# Reading a nanobody's interface with ketosteroid isomerase

The starting design is a 117-residue nanobody that sits against ketosteroid isomerase from Mesorhizobium mainly through its CDR3 loop, with support from CDR1, CDR2 and the framework.

Target sequence: MCEASPDLPELYAENTSVVHPFDPLKRPELVGREALRRHFGAMKGTPTIRLEPTNIHVHETADPEVIVAEFSYAGHVIESGEAVSYPCIFVMRVRNGEIVESRDYVDHVGSAEARGMLSDLMEKIRQKRLTSSANAG

Starting binder: QVQLQESGGGLVQAGGSLRLSCAASGSISDFDDIGWYRQAPGKQRELVAVISSGGANYADSVKGRFTISRDNAKNTVYLQMDSLRPEDTAVYYCNALGGYSPFRFYWGQGTQVTVSS

Backbone model:
């Protein structure tokens, strides 16, 4: 979804942990339901894209608490009608009906491209690499 | 929708000081980072200073002369620019990063800083 739903953080345990291992900006772990609420809801804007999960395949693992969900976010750019799709894999630990840990493998580049933010993303990656090199040197 | 509003730009003589402000319409503690970039005519936009949970980082060209700070109560980030030089002349932009999926990049409109000799 382009915007976090008010109900999305409620799927997660209060002391949950979410990481994005493919995040090109290497941002830190989201710890706790409140952190999720802030990152998904506090920065609302007018929706420019309409997406929903599609082609969902859920795989059980040898650990009964751990599942792997494969799916795509798919839909369209609202103004142009242009079709959009990008894949995701979430590796989640579920306990008592709540997500207590999640590793969200997202096509961050595809998402940024679909939202017209690819140039902004590339610039931020470049700036973070220059800052990291300066700090290391 | 989050908006960033810069202020404090202007004309100043070399060796002088200016303080830029970037006021956010939402809580600045919700951003992963927030800071300042600048663009001079004919040049690419470059990082000046950024503040995050890990502290402040500066471009080498401004280290020791510029200081970034924030006031969470006022939802404002400041850039104190001291010992200004003509080469600091540029449009200065506030920038913030938020969100994970999707990424959300916010840019202010820019404020002109002109340093005369």
């Amino acid at each position: 979804m382009c915007e976090a739903s008010p109900d999305l953080p409620e799927l997660y345990a209060e002391n949950t942990s979410v990481v994005h291992p493919f995040d090109p900006l290497k941002r830190p772990e989201l710890v706790g339901r409140e952190a999720l609420r802030r990152h998904f809801g506090a920065m609302k804007g007018t929706p420019t894209i309409r997406l929903e999960p599609t082609n969902i395949h859920v795989h059980e693992t040898a650990d009964p608490e751990v599942i792997v969900a494969e799916f795509s976010y798919a839909g369209h750019v609202i103004e142009s009608g242009e079709a959009v799709s990008y894949p995701c894999i979430f590796v989640m630990r579920v306990r008592n009906g709540e997500i207590v840990e999640s590793r969200d493998y997202v096509d961050h580049v595809g998402s940024a491209e679909a939202r017209g933010m690819l140039s902004d993303l590339m610039e931020k990656i470049r700036q973070k690499r220059l800052t990291s090199s300066a700090n290391a040197g | 929708q989050v908006q960033l509003q810069e202020s404090g730009g202007g004309l100043v003589q070399a060796g002088g000081s200016l303080r830029l402000s970037c006021a956010a319409s939402g809580s600045i503690s919700d951003f992963d980072d927030i800071g300042w970039y600048r663009q001079a005519p004919g040049k690419q936009r470059e990082l000046v200073a950024v503040i995050s949970s890990g502290g402040a980082n500066y471009a080498d060209s401004v280290k020791g002369r510029f200081t970034i700070s924030r006031d969470n109560a006022k939802n404002t980030v400041y850039l104190q620019m001291d010992s200004l030089r003509p080469e600091d002349t540029a449009v200065y932009y506030c920038n913030a990063l938020g969100g994970y999926s999707p990424f959300r990049f916010y840019w202010g409109q820019g404020t002109q800083v002109t340093v005369s000799s």

Numbering runs sequentially along each chain, without an antibody scheme. The binder's Asp32 and Asp33 form salt bridges with the target's Arg27 and Lys124, respectively, while CDR3 lays aromatic side chains across target loops and helices.

All structures and outcomes here are computed predictions, not measurements. Each variant is compared with the parent sequence, the best design so far, and its swaps carry forward only if it improves on that parent.

## CDR3 and the surrounding contacts

In the binder, Asp30 rests on target Arg38 and Ala42, and Tyr100 on target His20, Arg27, Leu30 and His39. Phe103 meets the target loop around Leu25, and Phe105 the helix around Leu121. True or false: combining Asp30Ala, Tyr100Met, Phe103Tyr and Phe105Leu strengthens predicted binding.

Prediction: False; binding is essentially unchanged, and the parent stays. The variant cannot be placed reliably on the target, so this is weak evidence that the swaps are tolerated.

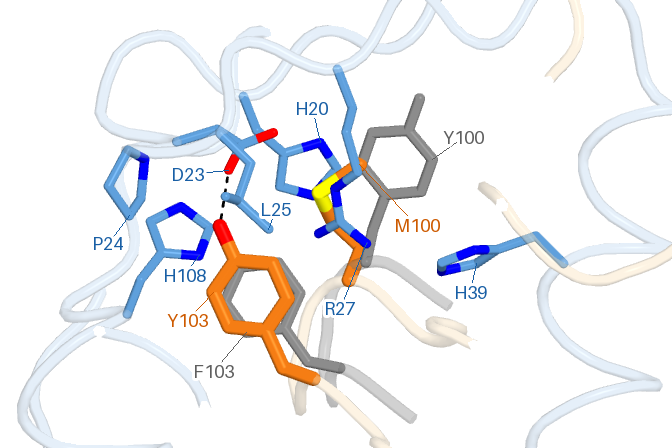
Phe103Tyr and Tyr100Met near target His20, Leu25 and Arg27, with old side chains gray, new ones orange and target residues blue. The close-ups each come from a single predicted structure, whose polar contacts are dashed; the text follows the consensus of the predictions, so the two can differ.

Binder Leu97, in CDR3, lies against target Leu25, Arg27 and Lys124. Will Leu97Pro let the modelled binder engage more strongly?

Prediction: No, less strongly. No dependable pose emerges, but proline has less reach than leucine and restricts the backbone, so it may disturb both packing and loop shape.

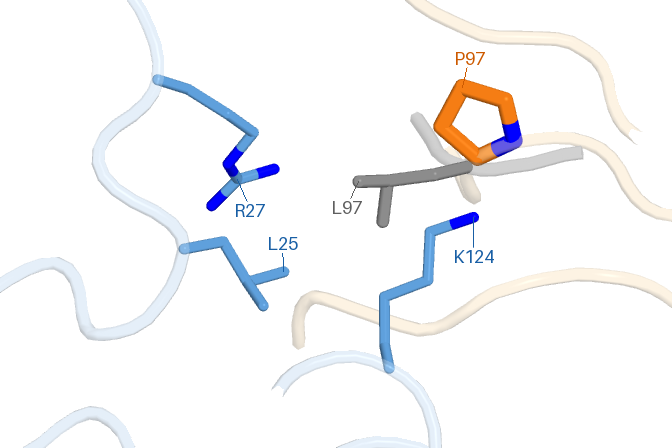
Leu97Pro beside target Leu25, Arg27 and Lys124.

Farther along CDR3, Pro102 touches target Arg115. Does Pro102Trp reduce predicted binding?

Prediction: No, binding holds, though the swap is not kept. Tryptophan still touches Arg115 and adds a backbone hydrogen bond to it. Binder Ser101 gains a hydrogen bond to target His20 while binder Gly99 loses one to Arg27, so the changes may cancel.

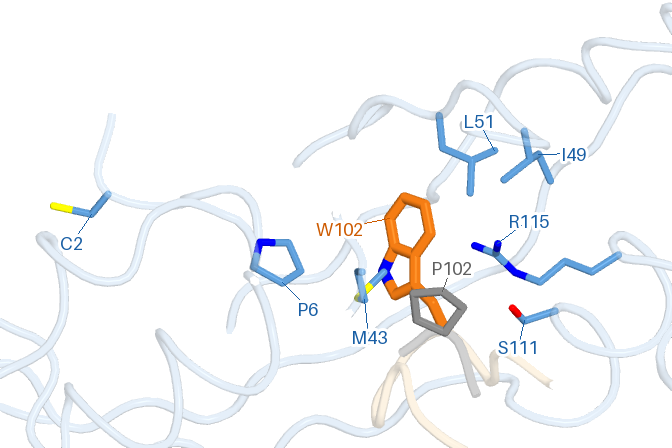
Pro102Trp among target Ile49, Leu51, Ser111 and Arg115.

Binder Asp33, in CDR1, pairs with target Lys124. Which better describes the Asp33Gln variant: a stronger predicted binder than the parent sequence, or a weaker one?

Prediction: A weaker one. Its placement is uncertain. Glutamine can form hydrogen bonds but is neutral, which suggests that the negative charge facing the lysine matters.

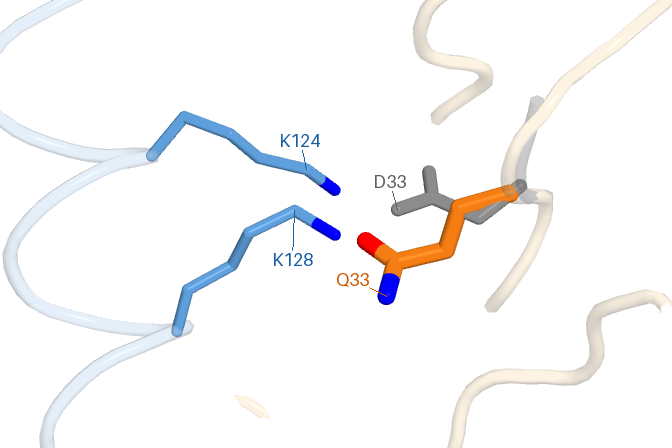
Asp33Gln with target Lys124 and Lys128.

Binder Asp32, Tyr100 and Phe103 all touch target Arg27, while binder Arg104 hydrogen-bonds to the backbone of target Cys2 and Met43. If the binder carried Asp32Asn, Tyr100Leu, Phe103Ser and Arg104Asn, would its computed binding get stronger?

Prediction: No, it would weaken instead. The new contacts are unresolved. Losing a salt bridge and two aromatic rings around Arg27 is a plausible cost, but no single swap can be blamed.

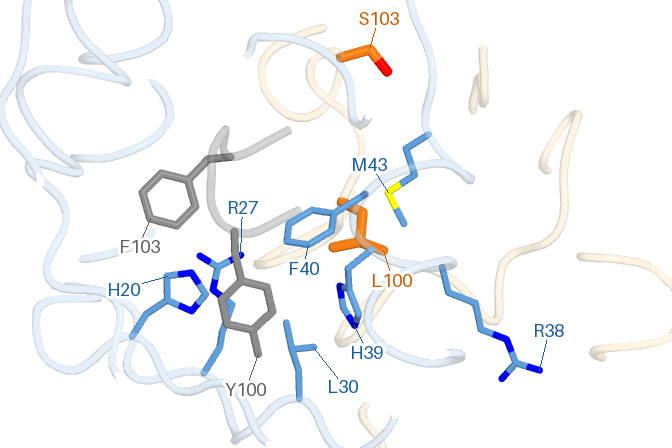
Tyr100Leu and Phe103Ser near target His20, Arg27, Leu30 and His39.

Consider again the binder's Asp30 by target Arg38, Asp32 by Arg27, Leu97 by Leu25 and Pro102 by Arg115. True or false: Asp30Gly, Asp32Lys, Leu97Met and Pro102Leu together strengthen predicted binding.

Prediction: False; binding gets weaker. Lysine at 32 could turn attraction to Arg27 into repulsion, although four simultaneous swaps and an unsettled pose leave that a guess.

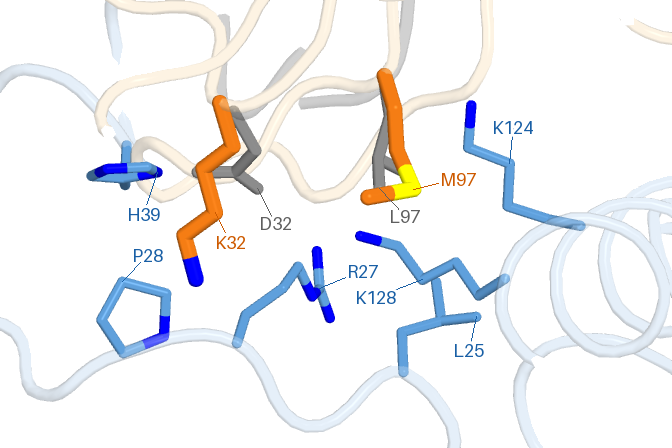
Leu97Met and Asp32Lys beside target Leu25, Arg27 and Lys124.

Besides bonding to the target backbone, binder Arg104 leans on target Met43. Will Arg104Leu let the modelled binder engage more strongly?

Prediction: No, about as strongly, so arginine stays. Leucine only grazes target Met43 and Arg115, suggesting that the arginine's hydrogen bonds contribute little overall.

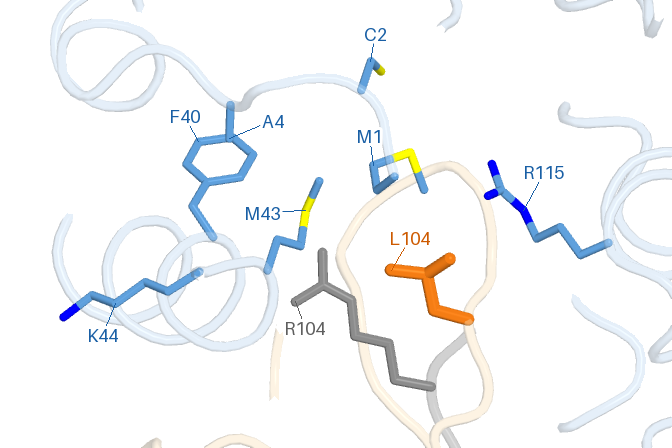
Arg104Leu with target Cys2, Met43 and Arg115.

Binder Asn57, in CDR2, touches target Thr131. In CDR3, Asn95 hydrogen-bonds to target Lys124, Phe105 packs against that same lysine, and Tyr100 lies by target Arg27. Does combining Asn57Ser, Asn95Lys, Tyr100Lys and Phe105Tyr reduce predicted binding?

Prediction: Yes, it reduces it. There is no trustworthy pose to inspect. A lysine at 95 might repel Lys124, but its effect cannot be separated from the others.

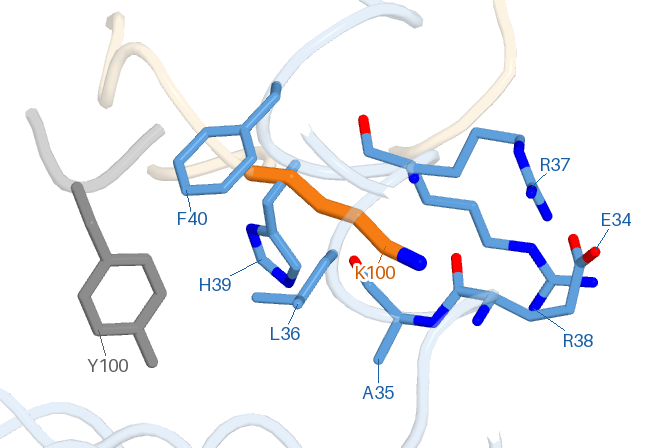
Tyr100Lys near target Arg38, His39 and Phe40.

## The middle of CDR3 and the CDR1 edge

Binder Ser101 makes only glancing contact with target Met1 and Val106. Which better describes the Ser101Tyr variant: a stronger predicted binder than the parent sequence, or a weaker one?

Prediction: A stronger binder, and Ser101Tyr joins the parent. The tyrosine packs against target His20, Tyr73, Phe90 and Val106 and hydrogen-bonds to Asp104. It probably suits this pocket because its ring fills largely aromatic space beyond serine's reach while still offering a polar group to the aspartate.

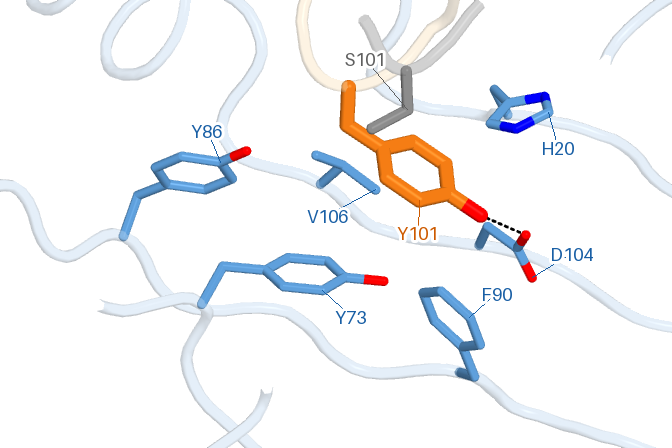
Ser101Tyr among target His20, Tyr73, Phe90, Asp104 and Val106.

Back in CDR1, Asp30 lies against target Arg38 and Ala42. If the binder carried Asp30Gly as its only new swap, would its computed binding get stronger?

Prediction: Yes, it would get stronger, and the swap is kept. Glycine just brushes target Arg38, His39 and Ala42, while binder Tyr101 gains packing against target Tyr86. Removing the side chain may let the binder settle differently, though the local contacts do not explain the gain. The same swap appears in an earlier losing combination on a different parent, so a group's result need not apply to each member.

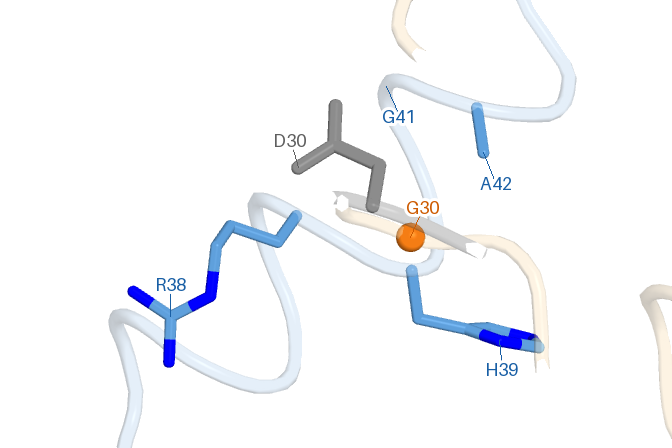
Asp30Gly beside target Arg38, His39 and Ala42.

Next door, binder Phe31 rests on target Ala42. True or false: Phe31Tyr strengthens predicted binding.

Prediction: False; binding gets much weaker. The swap adds only a hydroxyl, which may lack room or a polar partner against this helix. Without a reliable pose, the size of the loss remains unexplained.

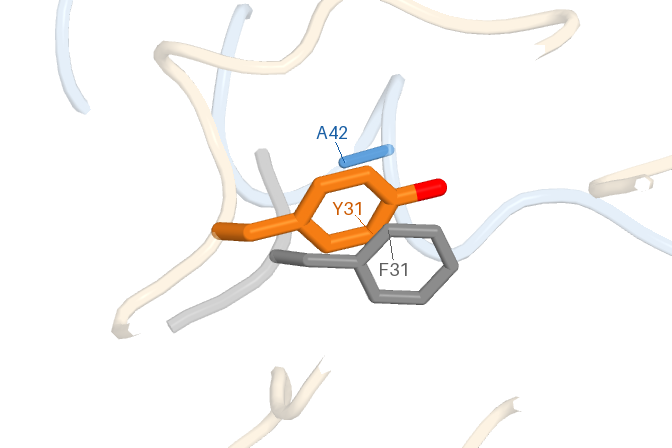
Phe31Tyr with target Ala42.

Binder Tyr101 now contacts target His20, Tyr73, Tyr86, Phe90 and Val106 and hydrogen-bonds to Asp104. Will Tyr101Leu let the modelled binder engage more strongly?

Prediction: No, less strongly. Leucine keeps packing against Tyr73, Tyr86 and Val106 but loses His20, Phe90 and the hydrogen bonds. With both serine and leucine trailing tyrosine, the pocket seems to favor size and polar bonding together.

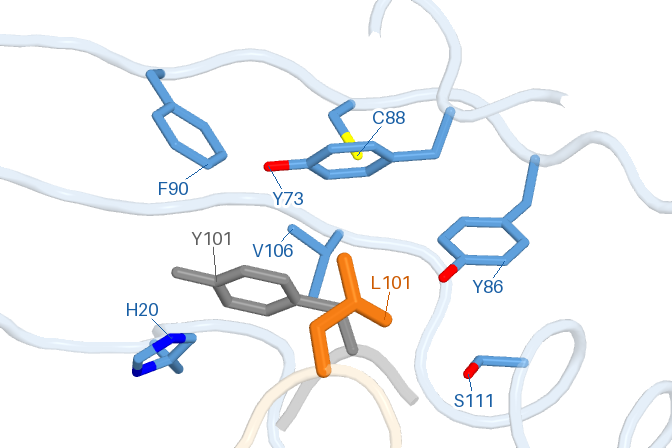
Tyr101Leu among target His20, Tyr73, Tyr86, Phe90 and Val106.

## CDR3 between the target's loops and helices

Binder Ser29, in CDR1, skims target Arg38. In CDR3, Tyr100 sits among target His20, Arg27, Leu30 and His39; Pro102 touches target Ile49 and Arg115; and Phe105 covers target Met117, Asp120, Leu121 and Lys124. Does combining Ser29Thr, Tyr100Arg, Pro102Val and Phe105Leu reduce predicted binding?

Prediction: No, it increases it greatly, and all four swaps carry forward. Arg100 keeps the tyrosine's packing partners and hydrogen-bonds to target His20, His39 and the Pro28 backbone, despite the nearby positive charge of Arg27. Val102 reaches target Glu3 and Leu51 as well as Arg115. Leu105 retains Asp120 and Lys124, and Thr29 still hardly meets Arg38.

Elsewhere, the backbones of binder Arg45 and Leu47 gain hydrogen bonds to target Gln127 as binder Tyr37 loses one. New polar bonds and a less constrained CDR3 may improve the overall fit, but no swap can be credited alone.

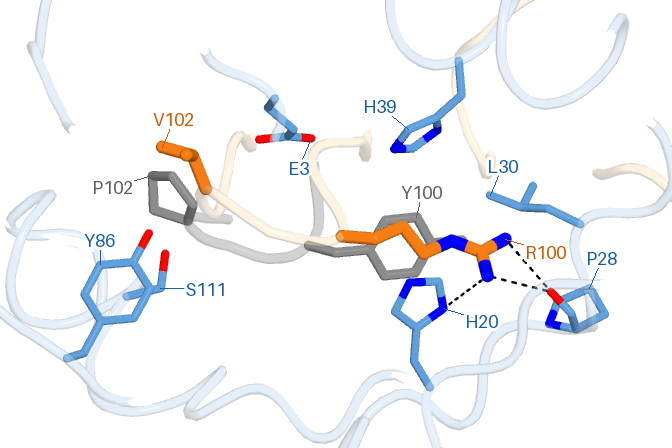
Tyr100Arg and Pro102Val near target Glu3, His20, Pro28 and His39.

Binder Leu105 now lies on the target helix at Asp120 and Lys124. Which better describes the Leu105Asn variant: a stronger predicted binder than the parent sequence, or a weaker one?

Prediction: A far weaker one, with no well-defined pose. Even charged residues offer carbon atoms for packing, particularly along lysine's long stem. Leucine or phenylalanine can probably cover these better than a small, polar asparagine.

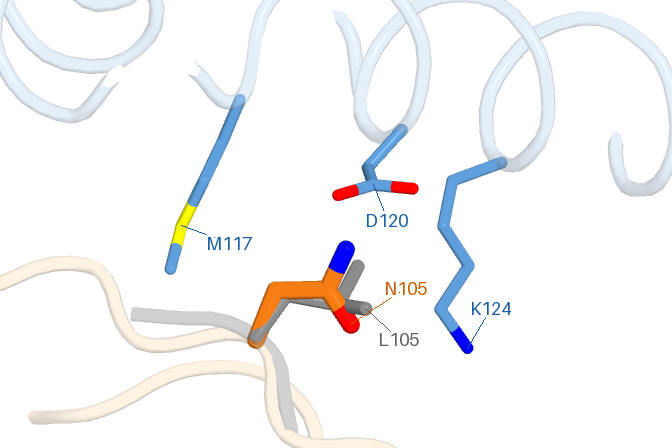
Leu105Asn beside target Met117, Asp120 and Lys124.

Binder Gly99 lightly touches target Glu3, Arg27, His39 and Met43. If the binder carried Gly99Ile, would its computed binding get stronger?

Prediction: No, it would weaken sharply. The new contacts cannot be read with confidence. A branched side chain may crowd the interface or prevent a backbone turn that glycine allows.

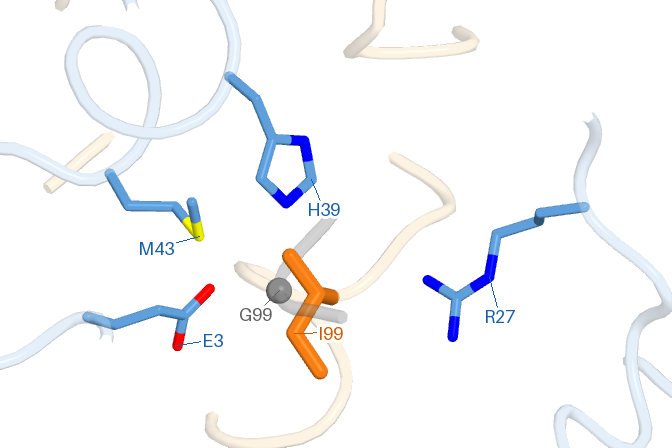
Gly99Ile among target Glu3, Arg27, His39 and Met43.

## The whole interface

The best design carries Ser29Thr, Asp30Gly, Tyr100Arg, Ser101Tyr, Pro102Val and Phe105Leu. Its interface is modelled with confidence, and it is predicted to bind far better than the start.

Final binder: QVQLQESGGGLVQAGGSLRLSCAASGSITGFDDIGWYRQAPGKQRELVAVISSGGANYADSVKGRFTISRDNAKNTVYLQMDSLRPEDTAVYYCNALGGRYVFRLYWGQGTQVTVSS

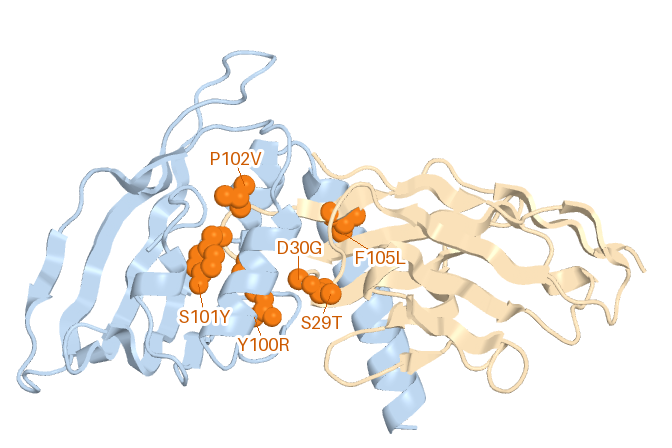
The final complex, with the target pale blue, the binder pale orange and side chains that differ from the start as orange spheres.

The predictions favor a tyrosine at binder position 101, reaching among the target's aromatic residues and bonding to Asp104. Around it they favor Arg100, Val102 and Leu105, whose gain is shown only as a group with Thr29. Position 105 appears to need a nonpolar side chain, position 30 does well as glycine, and position 104 accepts arginine or leucine.

They also favor keeping binder Asp33 opposite target Lys124, with binder Leu97 packed alongside. Binder Asp32 and Asn95 look worth preserving too, though that evidence comes from combined swaps. The changes to avoid are neutral glutamine at 33, proline at 97, leucine in place of tyrosine at 101 and, above all, an added hydroxyl at 31, branched bulk at 99 or a small polar side chain at 105.